Q: How does a small helical protein grip a surface where a greasy patch lies right beside loops rich in positive charge? The patch wants oily side chains, the loops want acids, and a side chain suited to one can be wasted on the other. The target is the CobQ/CobB/MinD/ParA nucleotide binding domain-containing protein from Actinomycetota, and the binder is a 64-residue minibinder.
Target sequence: MIIPPVPHSRSPRLWGTFSASGGVGTTTITLHLARIATRLGQRVLIVESDTRAPLREILGAVPPFWEEYRRANALVKAEALPQPLRAGFALLTRRSSAPISEEIFTQFCTLAGENFDLVLFDNPHHRFLSMNTIFVAENTLPSLIGLTALAGELKPKLVIINKHSARLKKRAALEGFVTDAKIFTLPRSQDLHLALGFGVLRKLSSQNEQRVTDIAREILR
Starting binder sequence: SLSAEEQLQQLNDLYAVHRQANAEDAADGKDPQAVRDKTETDRVAYENAKRRILEEDRRRRAAQ

Predicted structure:
């Protein structure tokens, strides 16, 4: 069945995926959201500012990089923006640990917003510009405590409970006490694992494809 | 923007849910060592979170 495309939006959608701890699957979720939003007809950009740059390693880096925007007037024309990769979405990442100024970041978001329907920030620092927030957690007490500790500050619009265990499925409904956010769950599953070769995401089962599609449609509303 | 009292109430509610799940797992008898480990992990996470909330509240009151 062909997934119907979503019309382009006049207002860009700036969304960040966050977590309180590593290993919860934030990057995998960002990649699948980008893939699915692209299939829904959206022009999608993934932005990576983390100095560890996991997406650079997974997807293979191509110019431009953040470091190329340091000069005055670098972000005036759309041609300065990243072009789509083979996967159909674009990526901006970094080559070094050099700081990214707030001025450059702001100019970039303005230009990217004029040229992309969806901009996904993978695990950004919370001190960057305000954006709609997706918080990713596991259904474990330590991870959910991290969610509650940050929810008042980040005010997430969506929460994704990843790697959901069968024993605690019924208890996941209680995550609602944490925020006003809409809550989605994704199961622990090999097809959601990020152990892929460069440039290739694992094919999702039909159920997991639909689960991630439901999340993408919520982001794109 | 939650008060310390509200944060503690959220923490207590969340901990109660996980304690109940651990008790049900213990009653089922499956993998007793894993249940003991999770119970201890949850208890430690709860106590550390409670300490952080109370310590942060004390610092906030001291700064007023």
């Amino acid at each position: 069945m062909i997934i119907p495309p979503v019309p382009h939006s006049r207002s860009p959608r700036l969304w960040g995926t966050f977590s309180a701890s590593g290993g919860v699957g934030t990057t995998t979720i960002t990649l699948h959201l980008a893939r699915i939003a692209t299939r829904l007809g959206q022009r999608v950009l993934i932005v990576e500012s983390d100095t560890r740059a996991p997406l650079r390693e997974i997807l293979g880096a191509v110019p431009p990089f953040w470091e190329e925007y340091r000069r005055a007037n670098a972000l005036v024309k759309a041609e300065a923006l990243p072009q789509p990769l083979r996967a159909g979405f674009a990526l901006l990442t970094r080559r070094s640990s050099a700081p990214i100024s707030e001025e450059i970041f702001t100019q970039f978001c303005t230009l990217a917003g004029e040229n992309f329907d969806l901009v996904l920030f993978d695990n950004p620092h919370h001190r960057f510009l305000s954006m709609n927030t997706i918080f990713v957690a596991e259904n474990t007490l330590p991870s959910l405590i991290g969610l509650t500790a940050l929810a008042g500050e980040l005010k997430p619009k969506l929460v994704i409970i990843n790697k959901h265990s069968a024993r605690l499925k019924k208890r996941a409904a209680l995550e609602g006490f944490v925020t006003d956010a809409k809550i989605f769950t994704l199961p622990r599953s090999q097809d959601l694992h990020l152990a892929l070769g460069f440039g290739v995401l694992r094919k999702l089962s039909s159920q997991n494809e639909q689960r991630v599609t439901d999340i993408a449609r919520e982001i794109l509303r | 923007s939650l008060s310390a009292e509200e944060q503690l109430q959220q923490l207590n509610d969340l901990y109660a849910v996980h304690r109940q799940a651990n008790a049900e797992d213990a009653a089922d008898g499956k993998d007793p060592q894993a249940v003991r480990d999770k119970t201890e992990t949850d208890r430690v996470a709860y106590e550390n979170a409670k300490r952080r909330i109370l310590e942060e509240d004390r610092r906030r009151r001291a700064a007023q």

A: On the target, Leu141, Leu144, Ile145 and Phe177 form the greasy part, while Arg167, Lys170 and Arg188 supply charge from the loops. The starting binder lays two helices here. Leu11, Leu14 and Tyr15 on helix 1 meet the greasy part, with Ala45 and Ala49 on helix 2, and Glu24, Asp25 and Asp28 face the arginines. Everything said here about structure or binding is inferred by computation; none of it has been observed in an experiment.

Q: Trial 1 is Lys38 to Arg, on helix 2. Is the mutation beneficial, detrimental or neutral?

A: Beneficial, by prediction, so Arg38 enters the running best. The contacts don't explain why: neither Lys38 nor Arg38 holds a steady contact with the target. Elsewhere, binder Glu24 loses its salt bridge with target Arg171, and binder Lys30 no longer sits near the like-charged Arg167.

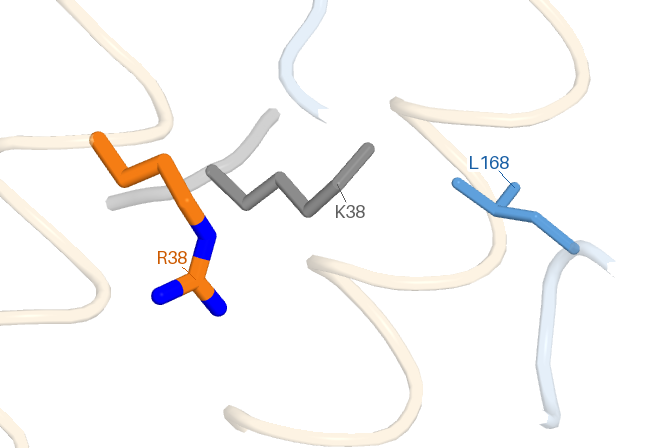
Lys38 to Arg, with the old side chain in gray, the new one in orange and target Leu168 in blue. The close-ups each come from a single predicted structure, whose polar contacts are dashed; the discussion ignores those that don't recur across predictions.

Q: Trial 2 pairs two helix 1 mutations, Leu11 to Phe and Tyr15 to Val. Do they compromise binding?

A: Yes, binding is predicted to be badly compromised, and the running best stays as it was. Before the change, Leu11 packs against target Ile145 and Tyr15 against Leu141. Afterward the model finds no dependable placement for the pair, so there are no new contacts to read. A bulkier ring at 11 and a smaller side chain at 15 may both fit poorly, but the trial can't separate them.

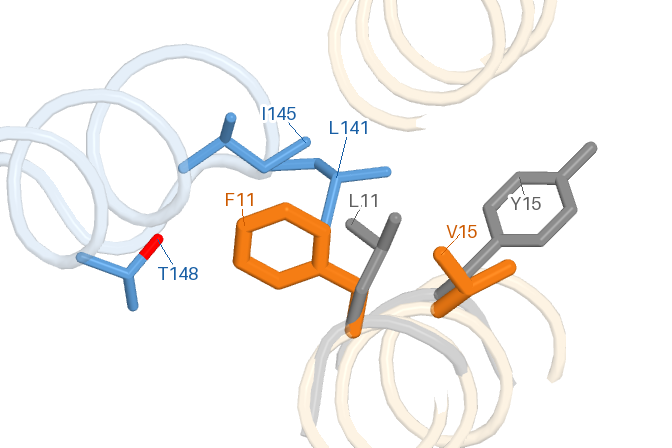
Leu11 to Phe and Tyr15 to Val, near target Leu141, Ile145 and Thr148.

Q: Trial 3 is Asp42 to Ile, on helix 2. Is it an upgrade?

A: No, it's a steep predicted downgrade, and Asp42 stays. Asp42 rests against target Leu141, so an oily replacement looks reasonable on paper. Yet the model can't place the Ile42 variant reliably. One inference is that this spot needs a polar group even with a leucine beside it.

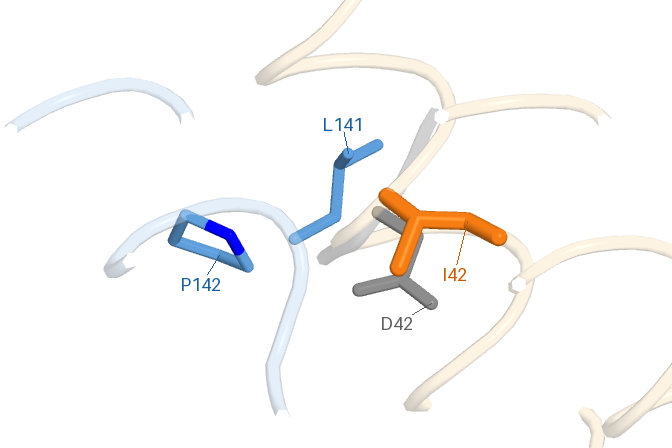
Asp42 to Ile, near target Leu141 and Pro142.

Q: Trial 4 changes two neighbors on helix 1, Glu24 to Asp and Asp25 to Val. Gain, loss or neutral?

A: A predicted loss, plain rather than drastic, so neither mutation is kept. In the running best, Glu24 and Asp25 both form salt bridges with target Arg167. In the variant, Asp24 and Val25 only graze it. Uncharged valine can't pair with an arginine, which probably contributes, though the shorter acid at 24 changes at the same time.

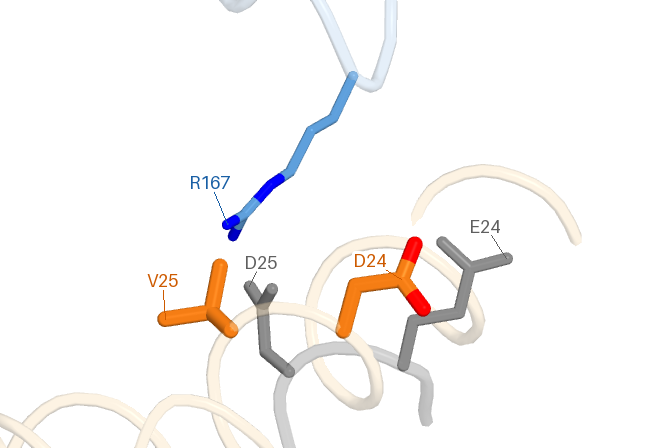
Glu24 to Asp and Asp25 to Val, near target Arg167.

Q: Trial 5 is Ala49 to Leu, on helix 2. Beneficial, detrimental or neutral?

A: Strongly detrimental, according to the prediction, and Ala49 stays. Ala49 packs against target Ile145. Leucine is just as oily but larger, and with it the model loses any trustworthy placement. The likely reason is size: there may be little room for more than alanine here.

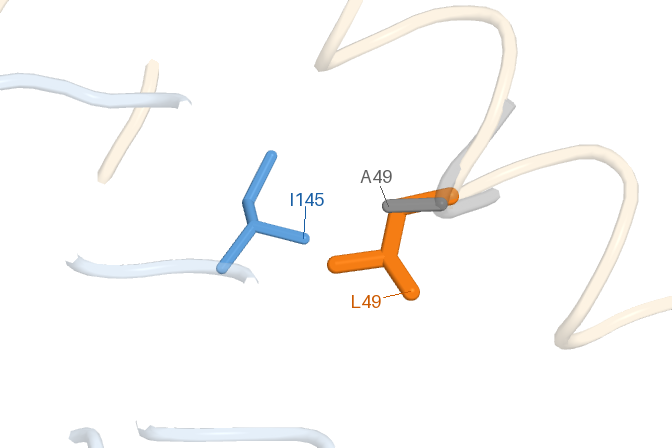
Ala49 to Leu, near target Ile145.

Q: Trial 6 combines Leu14 to Phe and His18 to Trp on helix 1 with Asp42 to Tyr on helix 2. Is binding compromised?

A: Yes, severely, in the model's estimate, and the running best is unchanged. Leu14 starts out against target Leu141, Leu144 and Phe177, His18 against Thr140 and Leu141, and Asp42 against Leu141. All three become bulky aromatics, and no reliable arrangement emerges. Crowding is a fair guess, but the blame can't be assigned to any one of them.

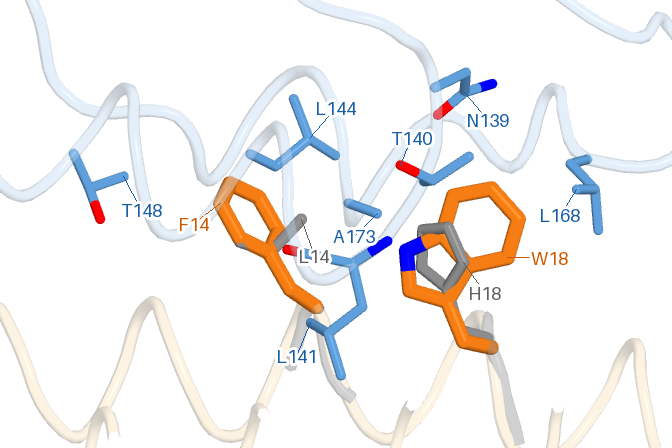
Leu14 to Phe and His18 to Trp, near target Asn139, Thr140, Leu141, Leu144, Thr148, Leu168 and Ala173.

Q: Trial 7 joins His18 to Ala on helix 1 with Asp42 to Asn on helix 2. Is the pair an upgrade?

A: Yes, a predicted upgrade, and both mutations join the running best. Ala18 still packs against target Thr140 and Leu141, as His18 does. Asn42 keeps its contact with Leu141 and adds a side-chain hydrogen bond to that residue's backbone. Leu14 also gains Ile145 and Thr148, and Val17 gains Leu144. There is a cost, since Glu24 and Asp25 lose their salt bridges with Arg167 and Ala49 loses Ile145. Asn42 may help by being polar without carrying a charge, but the two mutations aren't tested apart.

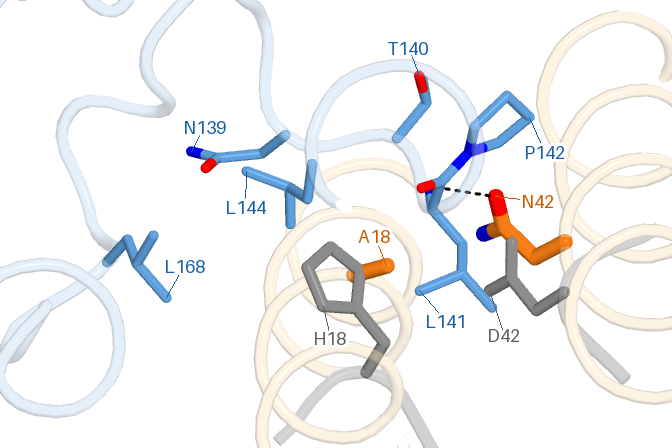
His18 to Ala and Asp42 to Asn, near target Asn139, Thr140, Leu141, Pro142, Leu144 and Leu168.

Q: Trial 8 makes two helix 1 mutations, Leu11 to Ile and Ala18 to Gln. Gain, loss or neutral?

A: A large predicted loss, so Leu11 and Ala18 remain. Leu11 packs against target Leu141 and Ile145, and Ala18 against Thr140 and Leu141. The variant has no placement worth reading. Glutamine is longer and more polar than alanine, which may suit Leu141 poorly, but the change at 11 could matter as well.

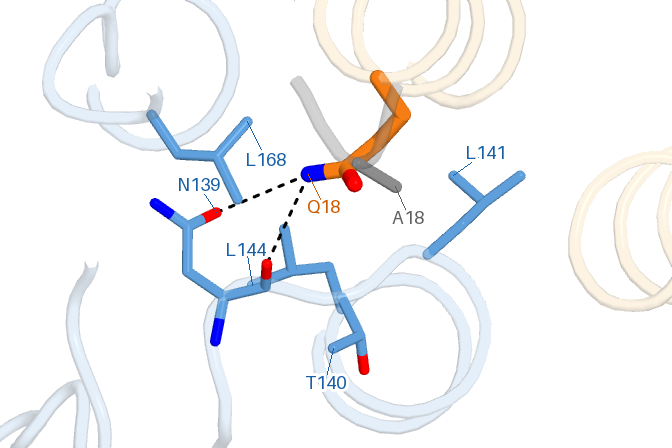
Ala18 to Gln, near target Asn139, Thr140, Leu141, Leu144 and Leu168.

Q: Trial 9 is Leu14 to Ser, on helix 1. Beneficial, detrimental or neutral?

A: Very detrimental, as predicted, and Leu14 is retained. This leucine packs against target Leu144, Ile145, Thr148 and Phe177, in the middle of the greasy patch. With serine the model finds no dependable pose. Serine is small and polar, so it probably can't replace that oily contact.

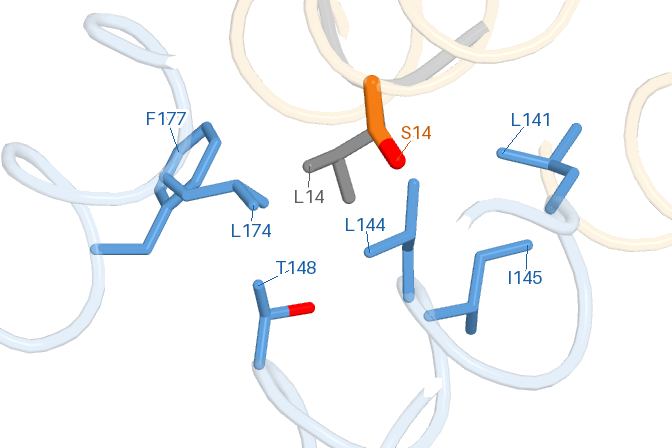
Leu14 to Ser, with the variant laid onto the earlier design's pose, near target Leu141, Leu144, Ile145, Thr148, Leu174 and Phe177.

Q: Trial 10 is Val17 to His, on helix 1. Does it compromise binding?

A: It doesn't; binding is predicted to strengthen, and His17 enters the running best. Val17 packs only against target Leu144. His17 forms a hydrogen bond with Asn139 and packs against both Asn139 and Leu168. In exchange, Leu14 loses Ile145, and Glu24 loses hydrogen bonds to Ser165 and to the backbone of Leu168. A plausible reason for the gain is that histidine can hydrogen-bond to a polar neighbor, which valine's side chain can't.

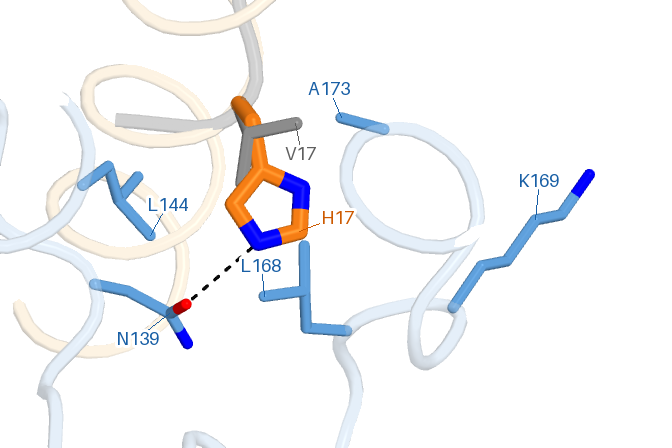
Val17 to His, near target Asn139, Leu144, Leu168, Lys169 and Ala173.

Q: Trial 11 brings in three aspartates: Glu24 to Asp on helix 1, Lys30 to Asp in the loop and Asn48 to Asp on helix 2. Is the set an upgrade?

A: Yes, a predicted upgrade, and all three are carried forward. Glu24 packs against target Arg167; Asp24 does too, and adds Leu168 along with a side-chain hydrogen bond to its backbone. Lys30 has no steady contact, whereas Asp30 forms a salt bridge with Arg188. Position 48 touches nothing steadily before or after. Asp28 also gains a hydrogen bond to Ser165. Swapping a positive charge for a negative one near Arg188 is a sensible partial explanation, but the three arrive together.

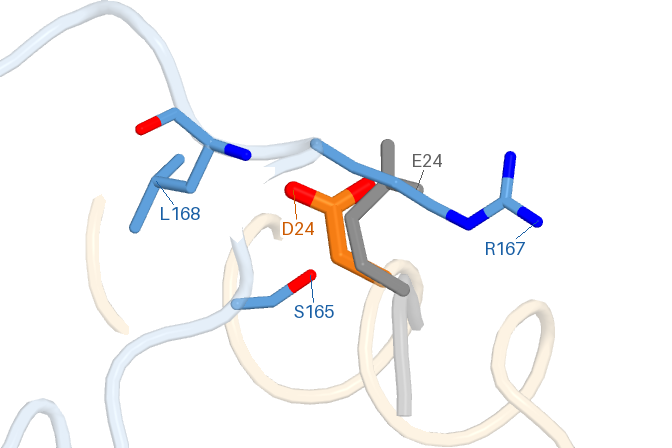
Glu24 to Asp, near target Ser165, Arg167 and Leu168.

Q: Trial 12 is Leu11 to Val, on helix 1. Gain, loss or neutral?

A: Neutral, by prediction, so the running best keeps Leu11. That leucine packs against target Leu141 and Ile145, while the smaller Val11 holds no steady contact. The contacts alone would suggest a loss, and they don't explain why the prediction hardly moves.

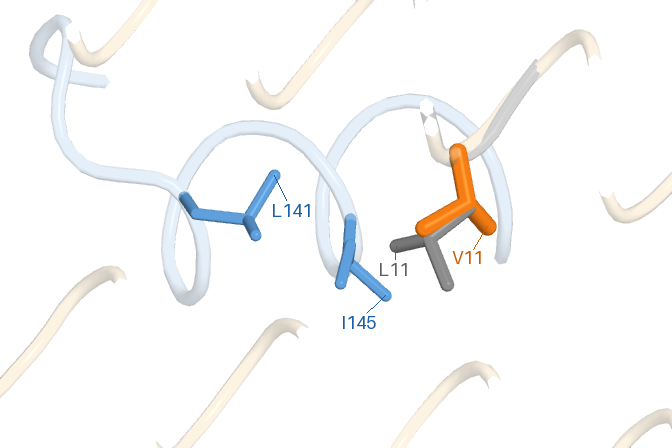
Leu11 to Val, near target Leu141 and Ile145.

Q: Trial 13 is Tyr15 to Lys, on helix 1. Beneficial, detrimental or neutral?

A: Neutral, as far as the model can tell, and Tyr15 stays. Tyr15 packs against target Leu141; Lys15 only brushes it, and Leu11 loses its contact with Leu141 too. The inference is that the tyrosine's contribution here is modest.

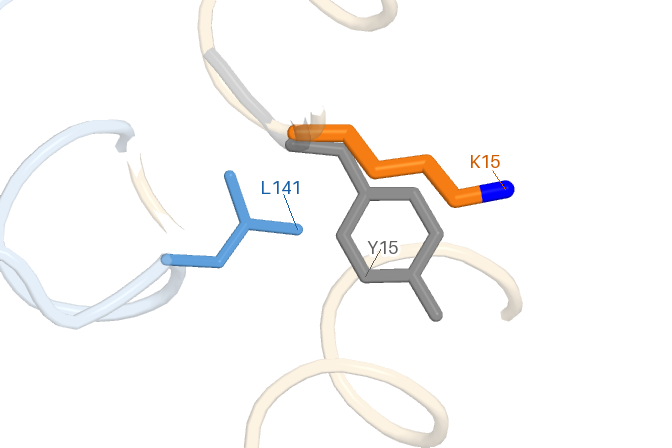
Tyr15 to Lys, near target Leu141.

Q: Trial 14 combines Leu14 to Gln and Ala27 to Val on helix 1 with Thr41 to Ile on helix 2. Is binding compromised?

A: Yes, binding is predicted to be weaker, and none of the three is kept. Gln14 still packs against target Leu144 and Phe177, and hydrogen-bonds to Thr148 and the backbone of Leu144. Val27 packs against Arg167 but loses the hydrogen bond that Ala27's backbone makes to it. Ile41 packs against Pro142 just as Thr41 does. Elsewhere, Gln10 loses Phe177 and Asp28 loses Ser165. Putting a polar side chain into the greasy patch may be part of the cost, though the trial doesn't isolate it.

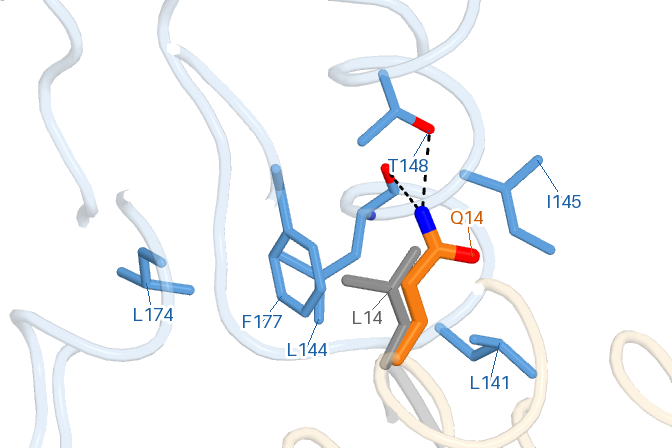
Leu14 to Gln, near target Leu141, Leu144, Ile145, Thr148, Leu174 and Phe177.

Q: Trial 15 is Tyr46 to Ser, on helix 2. Is it an upgrade?

A: No, more of a predicted sidegrade, so Tyr46 stays. Tyr46 packs against target Leu141, and the much smaller Ser46 barely reaches it. That contact probably adds little by itself.

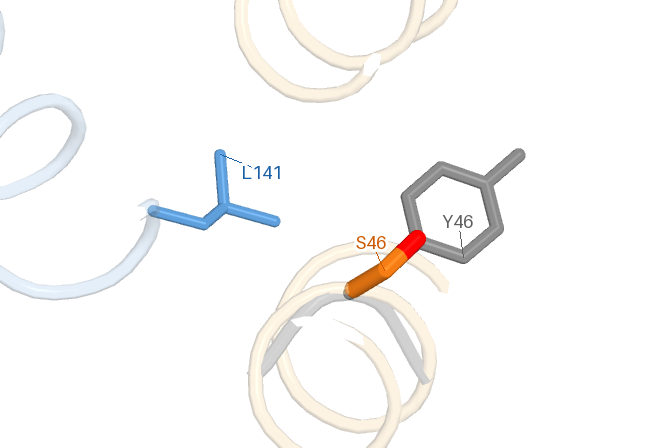
Tyr46 to Ser, near target Leu141.

Q: Which design finishes as the best, and what does it carry?

A: The variant from trial 11, with His17, Ala18, Asp24, Asp30, Arg38, Asn42 and Asp48. It is predicted to be far better than the starting design, though whether it really binds is unknown.
Final binder sequence: SLSAEEQLQQLNDLYAHARQANADDAADGDDPQAVRDRTETNRVAYEDAKRRILEEDRRRRAAQ

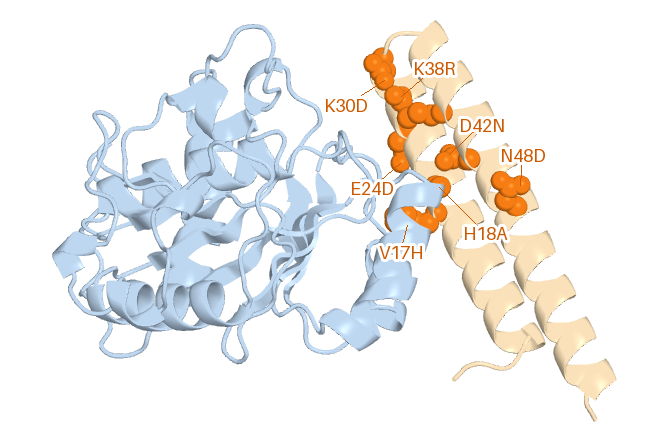
The whole final complex, with the target in pale blue, the binder in pale orange and the side chains that differ from the start as orange spheres.

Q: So what does this target want from a binder?

A: The predictions favor an oily core on helix 1, centered on Leu14 against target Leu144, Thr148 and Phe177. Serine there fares far worse, and phenylalanine and glutamine appear only in losing combinations. Position 11 also suits leucine, though valine scores about level. Tyr15 and Tyr46 touch Leu141 but look replaceable.

Around that core, polar groups seem to need a partner. His17 meets Asn139, and Asn42 meets the backbone of Leu141, where isoleucine fares far worse. Small residues suit the close quarters: Ala49 doesn't tolerate leucine, and Ala18 belongs to a winning pair, while tryptophan and glutamine at 18 appear only in losing sets.

Toward the loops, the predictions favor acids. Asp24, Asp25, Asp28 and Asp30 face Arg167 or Arg188, and the one trial that removes an acid's charge, at 25, loses, though position 24 changes with it. Arg38 is favored for reasons the contacts don't show. The things to avoid are extra bulk at 49, a small polar side chain at 14, an oily one at 42, and positive charge at 30, with that last point resting on a combined trial.